The target is a WGR domain-containing protein from a Thorarchaeota archaeon, and the sequence used here may be just one domain of it.

Target sequence: MGTNSKSTGQLIQVNPINGTQQFWNGELNGKSVTIHFGKVGTPGHRGSREFPSANAAEQFLALRVRQKLEEGYKPLPLRNNRR

Starting binder, an 80-residue miniprotein: SEEVESEEELEAALAKRGKPLPLEVEGEDGETWKVEISDPGALESFFKQSPAFNASALRQMKEYYPKYYRLAKRQLRLAQ

Predicted complex (target, then binder):
């Protein structure tokens, strides 16, 4: 098991109504996924789950990242908005 | 309105405790997650970001944190 943990990096969503920001990130460690999420500026919430295999954990985390991007979360930092 | 001001005062008082709320929550597909909600004042944030687990989380609050149960129900309604 010599693999190190892998991180999704920080994802941020800005609430379009009131401008508050939500964060989300995940970490893959072997068969385990941990997520950390909440309102920017707070400690947030954590969740963890152990999967039947490392591949299942990785696939879940990749899917969750894709879902967060579809919800309007964006990676930090985001600077490329010129064309 | 005016009737909810005591609930807001209760919520503020509970948030001052600052204690995390460990829970085990299940989605509709039966997956189990070990979750730690930041504190009772952050329940709305949790419910908004984790809707698949809300029914399980509310049941866990009733069983393991009964003094926060009414707050949790209110925050869930606000999150929906």
């Amino acid at each position: 098991m010599g693999t190190n943990s892998k991180s999704t990096g920080q994802l941020i969503q800005v609430n379009p109504i009131n401008g508050t920001q939500q964060f989300w990130n995940g970490e893959l460690n072997g068969k385990s996924v941990t997520i950390h999420f909440g309102k920017v500026g707070t400690p947030g919430h954590r969740g963890s789950r152990e999967f039947p295999s490392a591949n299942a954990a990785e696939q879940f985390l990749a899917l969750r990242v894709r879902q967060k991007l579809e919800e309007g979360y964006k990676p930090l930092p985001l600077r490329n908005n010129r064309r | 309105s005016e009737e909810v001001e005591s609930e807001e005062e209760l919520e503020a008082a509970l948030a001052k405790r600052g204690k995390p709320l460990p829970l085990e929550v299940e989605g509709e597909d039966g997956e189990t997650w070990k979750v730690e909600i930041s504190d009772p004042g952050a329940l709305e944030s949790f419910f908004k970001q984790s809707p698949a687990f809300n029914a399980s989380a509310l049941r866990q609050m009733k069983e393991y944190y009964p003094k926060y149960y009414r707050l949790a129900k209110r925050q869930l309604r606000l999150a929906q």

The site lies mainly on the target's strands, including Gln22, Ile35, Phe37, Gly38 and the stretch from His45 to Arg49. The binder's second strand pairs with that stretch through backbone hydrogen bonds, while its second helix rests against target Phe37 and His45. All structures and binding outcomes here are predictions from a model, and none has been measured in an experiment. Each step makes substitutions in the running best, initially the starting binder, and is compared with it.

Step 1. What do E7L, Y64N and Q75M do together?

Result: The variant is a far poorer predicted binder and is set aside. The three positions lie in the binder's first, third and fourth helices, and none originally keeps contact with the target. Even so, the model can no longer place the binder reliably. The contacts do not explain this.

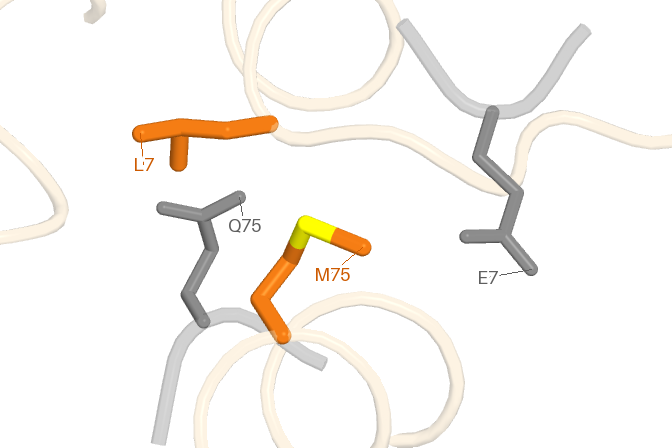
E7L and Q75M are laid onto the earlier pose with no target residue near enough to draw; close-ups show old side chains in gray, new ones in orange and target residues in blue. Dashes in these pictures mark polar contacts in a single prediction; only those that persist from model to model count as bonds in the text.

Step 2. How does S45P, in the binder's second helix, fare?

Result: It is predicted to impair binding severely. Binder Ser45 hydrogen-bonds to target His45, whereas proline lies against target Gln22 and Gly38. Binder Ala42 gains a backbone bond to His45, but binder Ser38 loses its hold on target Gly44 and His45, and binder Gln49 its bond to target Tyr73. Proline has no hydroxyl and can distort a helix, either of which could unsettle this region.

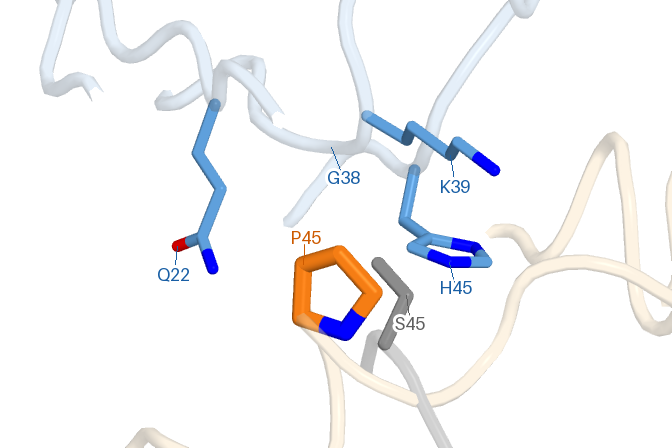
S45P is shown with target Gln22, Gly38, Lys39 and His45.

Step 3. What follows from S38L, A42Q and F46I?

Result: The predicted effect is strongly negative. In the loop after the binder's second strand, Leu38 spreads over target Pro43 through Arg46, and the backbone of Gln42 bonds to target His45. Binder Ile46 still touches His45 but lacks phenylalanine's contact with target Phe37. The binder settles differently, and its Gln49 again loses target Tyr73. The new loop contacts may fail to make up for the lost aromatic packing.

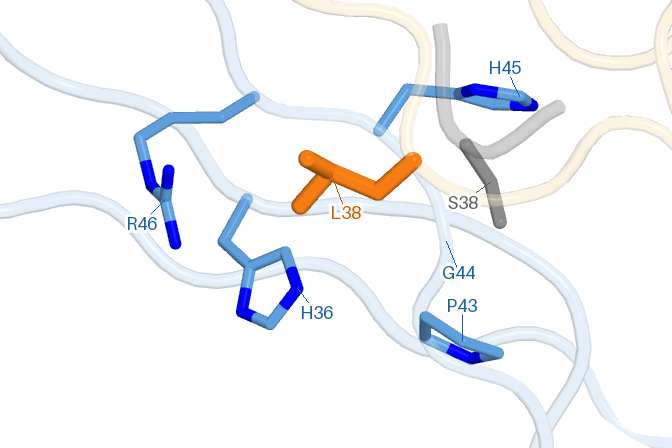
S38L is shown with target His36, Pro43, Gly44, His45 and Arg46.

Step 4. What about E36K, I37L and F46Q?

Result: The set is predicted to be highly deleterious, and no dependable complex emerges. In the running best, binder Glu36 pairs its backbone with target Arg46, Ile37 grazes target His45, and Phe46 rests against target Phe37 and His45. Lysine brings positive charge near an arginine, and glutamine removes an aromatic ring. Either could contribute, but the substitutions cannot be judged separately.

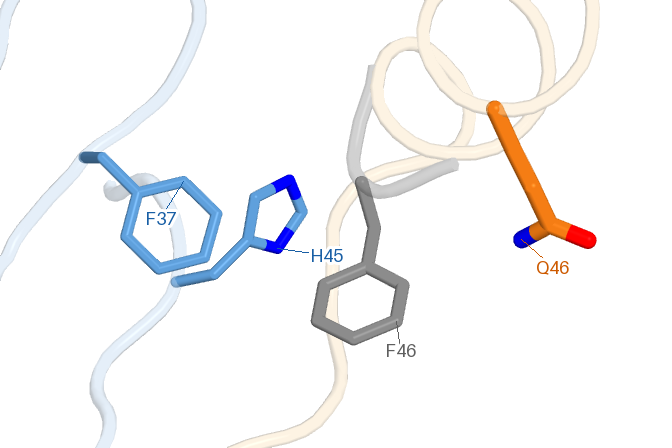
F46Q is laid onto the earlier pose beside target Phe37 and His45.

Step 5. What happens with V35T, in the binder's second strand?

Result: This is a much poorer predicted binder, with no trustworthy placement on the target. Binder Val35 only brushes target Arg46 and Gly47. Threonine has nearly the same shape but replaces a methyl group with a hydroxyl, which suggests that the position needs to be nonpolar, for the binder's own fold or for the interface.

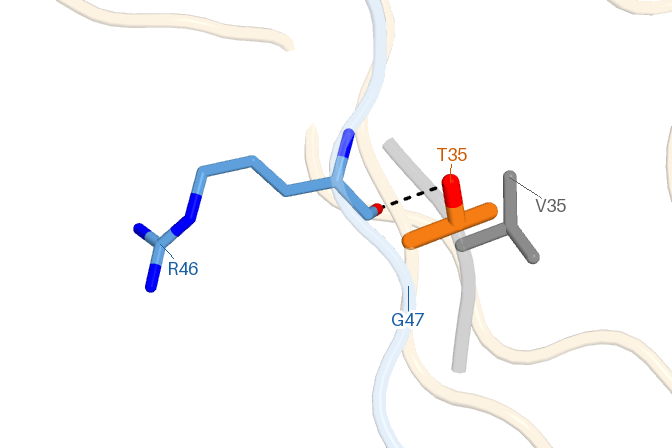
V35T is shown with target Arg46 and Gly47.

Step 6. How do E31D, E36L and F46W fare?

Result: They are predicted to impair binding greatly, leaving the binder's position uncertain. Aspartate shortens the side chain that lies along target Arg49, and leucine removes an acid at the position paired with target Arg46. Tryptophan keeps binder position 46 aromatic but may be too bulky beside target Phe37 and His45. Which change matters most is unresolved.

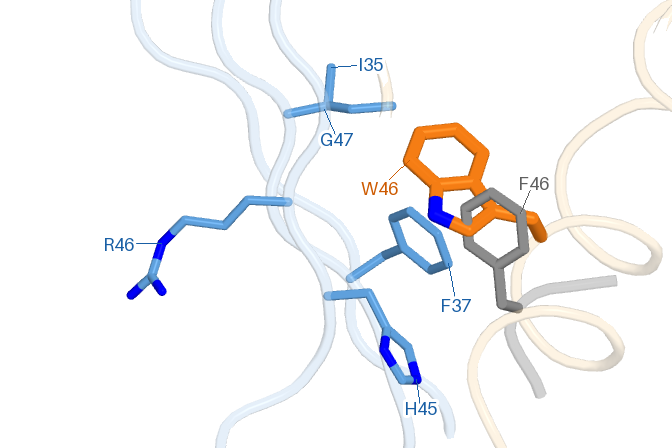
F46W is shown with target Ile35, Phe37, His45, Arg46 and Gly47.

Step 7. What does R17L, in a binder loop, do?

Result: Its predicted effect is negative. Neither arginine nor leucine holds a contact with the target, and the only interface change is an added backbone hydrogen bond from binder Ala42 to target His45. That does not account for the decline, which may arise within the binder.

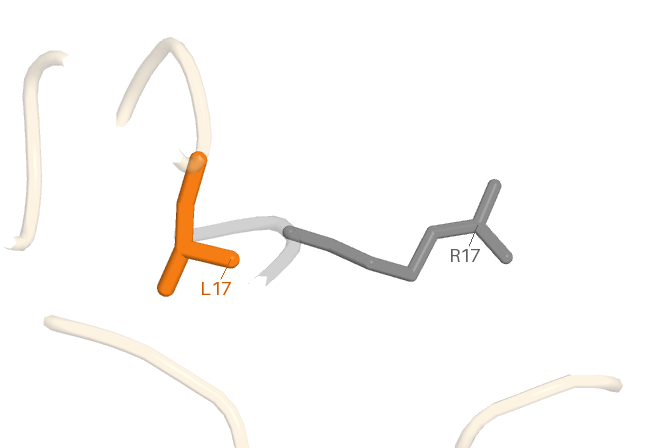
R17L is shown with no target residue close enough to draw.

Step 8. What comes of S38M, F46S and S50M?

Result: The variant is a far poorer predicted binder, and the model finds no convincing way to dock it. Binder Ser38 originally lies against target Gly44, and Ser50 against target Phe37. Both small loop residues become long methionines, while binder position 46 loses the ring that meets target Phe37 and His45. Crowding and a new cavity are both plausible causes.

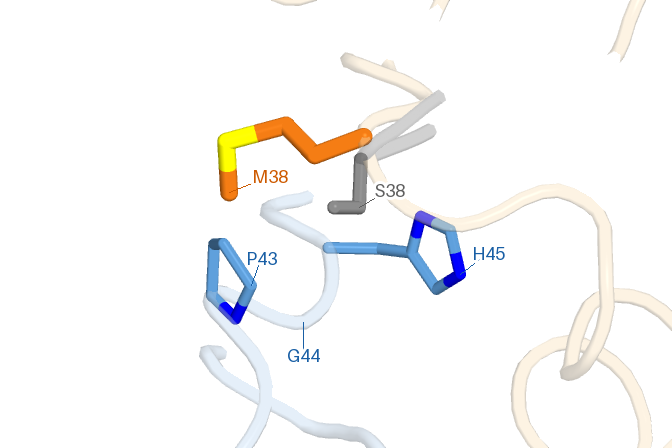
S38M is shown with target Pro43, Gly44 and His45.

Step 9. What is the effect of I37M, in the binder's second strand?

Result: It is predicted to be strongly deleterious, with no reliable bound arrangement. Binder Ile37 makes only glancing contact with target His45, so direct contact explains little. Isoleucine branches next to the backbone and favors strands, and the more flexible methionine may support this strand less well.

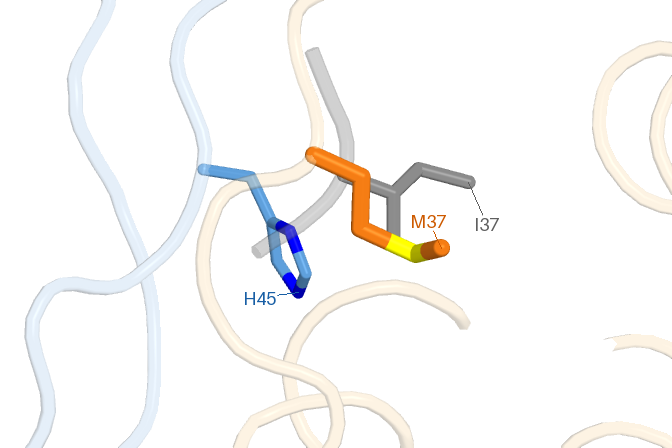
I37M is shown with target His45.

Step 10. How does Q60N, in the binder's third helix, fare?

Result: It is predicted to improve binding, and the variant becomes the running best. Neither glutamine nor the shorter asparagine stays in touch with the target. Elsewhere, binder Val35 now sits against target Gly47. The benefit may be indirect, through closer seating of the strand, though the contacts do not show how it arises.

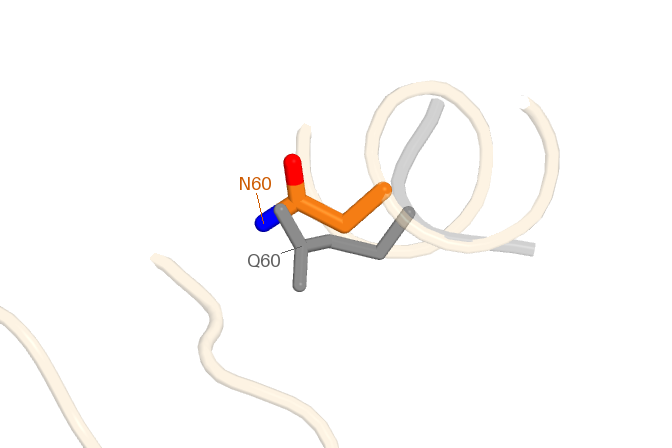
Q60N is shown with no target residue within drawing range.

Step 11. What do F53W, Y64N and L71F do to the Q60N design?

Result: The predicted effect is heavily negative. In the binder's third helix, Trp53 reaches target Phe37, where phenylalanine had no lasting contact. Binder positions 64 and 71 remain off the interface. Binder residues 38, 39 and 42 form new contacts, but Val35 leaves target Gly47, Ser38 stops packing against target Gly44, and Phe46 loses its backbone bond to target His45. Y64N also appears in step 1, which makes it a suspect, although it is never tested alone.

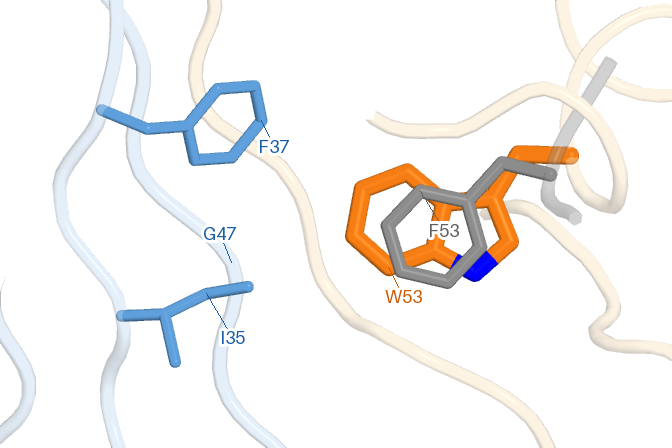
F53W is shown with target Ile35, Phe37 and Gly47.

Step 12. What about D29S, K34F and I37L?

Result: They are predicted to impair binding sharply, and the complex becomes uncertain. In the running best, binder loop residue Asp29 forms a salt bridge with target Arg49, which serine cannot do. Binder Lys34 pairs with target Ser48 through its backbone, a bond phenylalanine could in principle keep. Leucine moves the branch point of Ile37, near target His45. No single cause stands out.

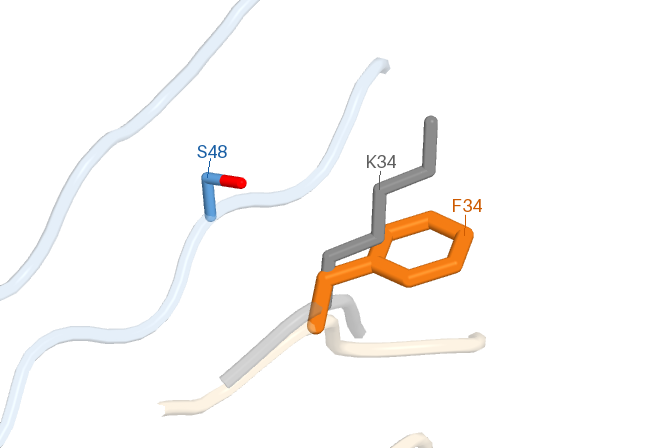
K34F is shown with target Ser48.

Step 13. What happens with Q49G, in the binder's second helix?

Result: The variant is a much poorer predicted binder, which the model cannot position with confidence. Binder Gln49 covers target Gln22, Phe37 and Gly38. Glycine removes that side chain entirely and tends to loosen helices, so both the packing and its support probably suffer.

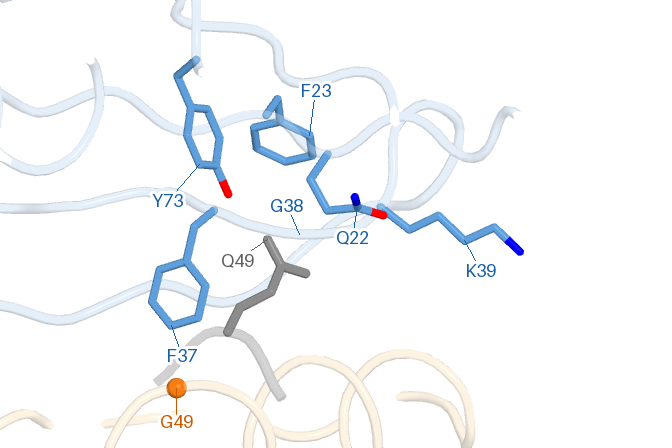
Q49G is laid onto the earlier pose among target Gln22, Phe23, Phe37, Gly38, Lys39 and Tyr73.

Step 14. What follows from Q49L, F53W and Q75M?

Result: The combination is predicted to be beneficial, and all three substitutions join Q60N in the running best. Binder Leu49 covers target Gln22, Phe37 and Gly38 as glutamine did, now with a nonpolar side chain. Binder Trp53 adds packing against target Ile35 and Phe37, while Met75 stays clear of the target. Fuller burial of this hydrophobic patch is a reasonable explanation, but no substitution can take sole credit. F53W and Q75M each appeared earlier in a losing set, so a poor set need not condemn every member.

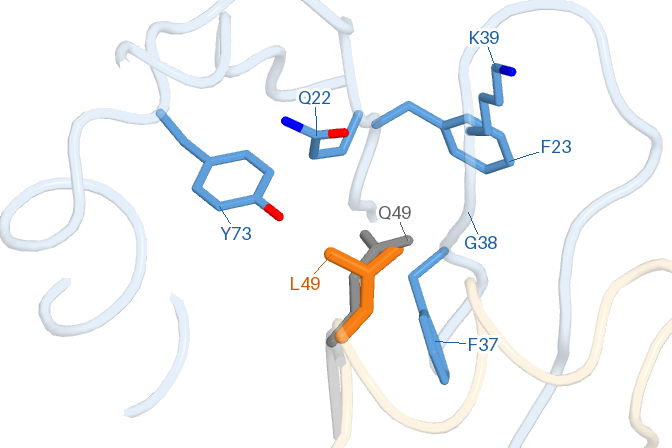
Q49L is shown with target Gln22, Phe23, Phe37, Gly38, Lys39 and Tyr73.

Step 15. How do K16G, E44D and K48M fare?

Result: They are predicted to be strongly deleterious. None of the original residues maintains a target contact, and neither does the new loop residue Gly16. In the binder's second helix, Asp44 forms a salt bridge with target Lys39, and Met48 skims target Gln22 and Lys68. The binder moves, gaining contacts that include a salt bridge from its Asp29 to target Arg49, but its Ser38 and Phe46 lose their backbone bonds to target His45. The added charge pairs apparently do not offset the rearrangement.

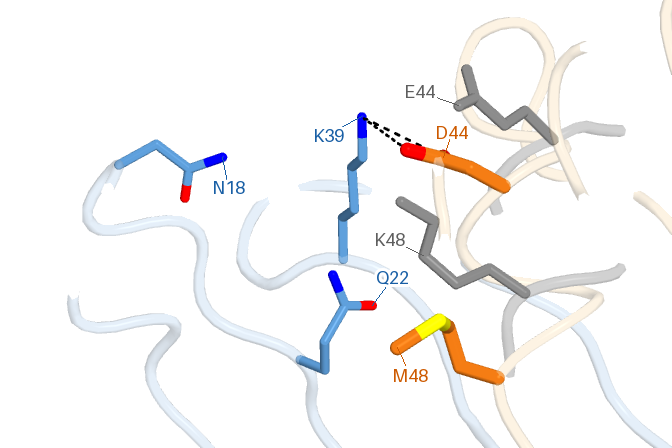
K48M and E44D are shown with target Asn18, Gln22 and Lys39.

Step 16. What do S38A, S45F and L49G do?

Result: The predicted effect is severely negative, and no credible complex remains. Alanine trims the binder residue beside target Gly44, phenylalanine replaces the serine that bonds to target His45, and glycine uncovers target Gln22, Phe37 and Gly38. Glycine at binder position 49 did badly alone in step 13, so it may be sufficient here.

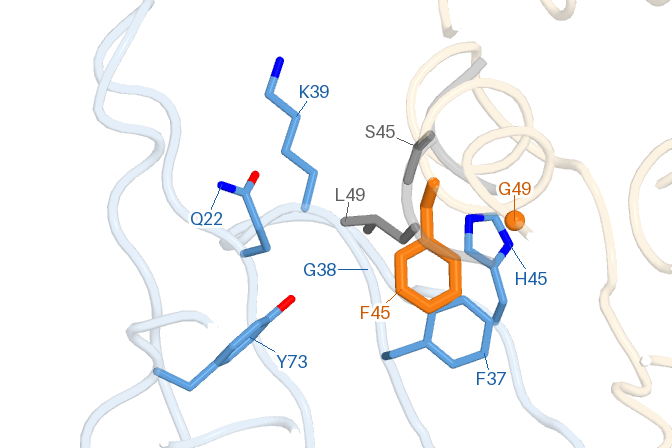
S45F and L49G are laid onto the earlier pose with target Gln22, Phe37, Gly38, Lys39, His45 and Tyr73.

Step 17. What is the effect of W33I, in the binder's second strand?

Result: It is predicted to impair binding drastically, leaving no well-defined placement. Binder Trp33 spans target Ile35, Gly47, Ser48, Arg49 and Phe60. Isoleucine is also hydrophobic, but is probably too small to replace a broad ring lying across this surface.

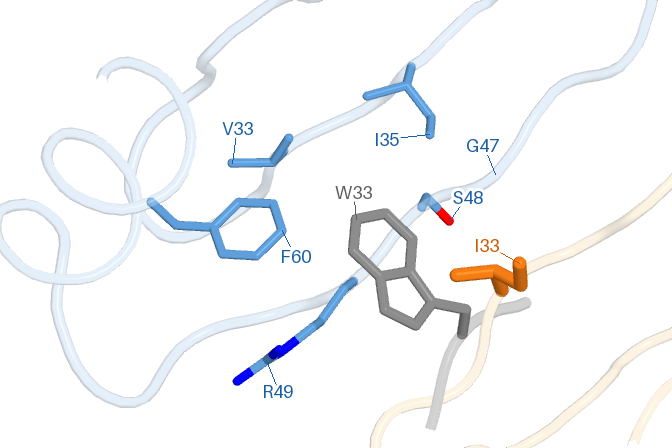
W33I is laid onto the earlier pose with target Val33, Ile35, Gly47, Ser48, Arg49 and Phe60.

The best design overall comes from step 14 and carries Q49L, F53W, Q60N and Q75M. It is a far better predicted binder than the start, with a confidently modelled interface.

Final sequence: SEEVESEEELEAALAKRGKPLPLEVEGEDGETWKVEISDPGALESFFKLSPAWNASALRNMKEYYPKYYRLAKRMLRLAQ

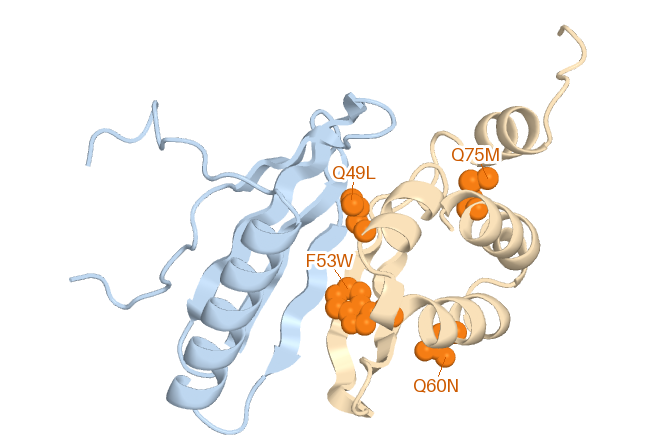
The final complex shows the target in pale blue, the binder in pale orange and the side chains that differ from the start as orange spheres.

For this target, the predictions favor a binder strand whose positions 34 and 36 pair with the backbone of target Ser48 and Arg46. That strand does best with a broad aromatic at 33 and nonpolar, strand-favoring valine and isoleucine at 35 and 37. Its Glu31 supplies a salt bridge to target Arg49.

Around target Phe37, they favor hydrophobic cover from binder Phe46, Leu49 and Trp53, with small Ser50 alongside. Near target His45, the best design keeps Ser38 and Ser45, and hydrogen-bonds to the histidine from Ser45 and the backbones of 38 and 46. The evidence for positions 38, 46, 50 and 53 comes only from combined substitutions. Away from the interface, the predictions prefer Asn60 and Arg17, for unclear reasons.

They disfavor shrinking binder Trp33, a hydroxyl at 35, methionine at 37, proline at 45 and glycine at 49, as well as new contacts that come at the cost of the existing hold on target His45.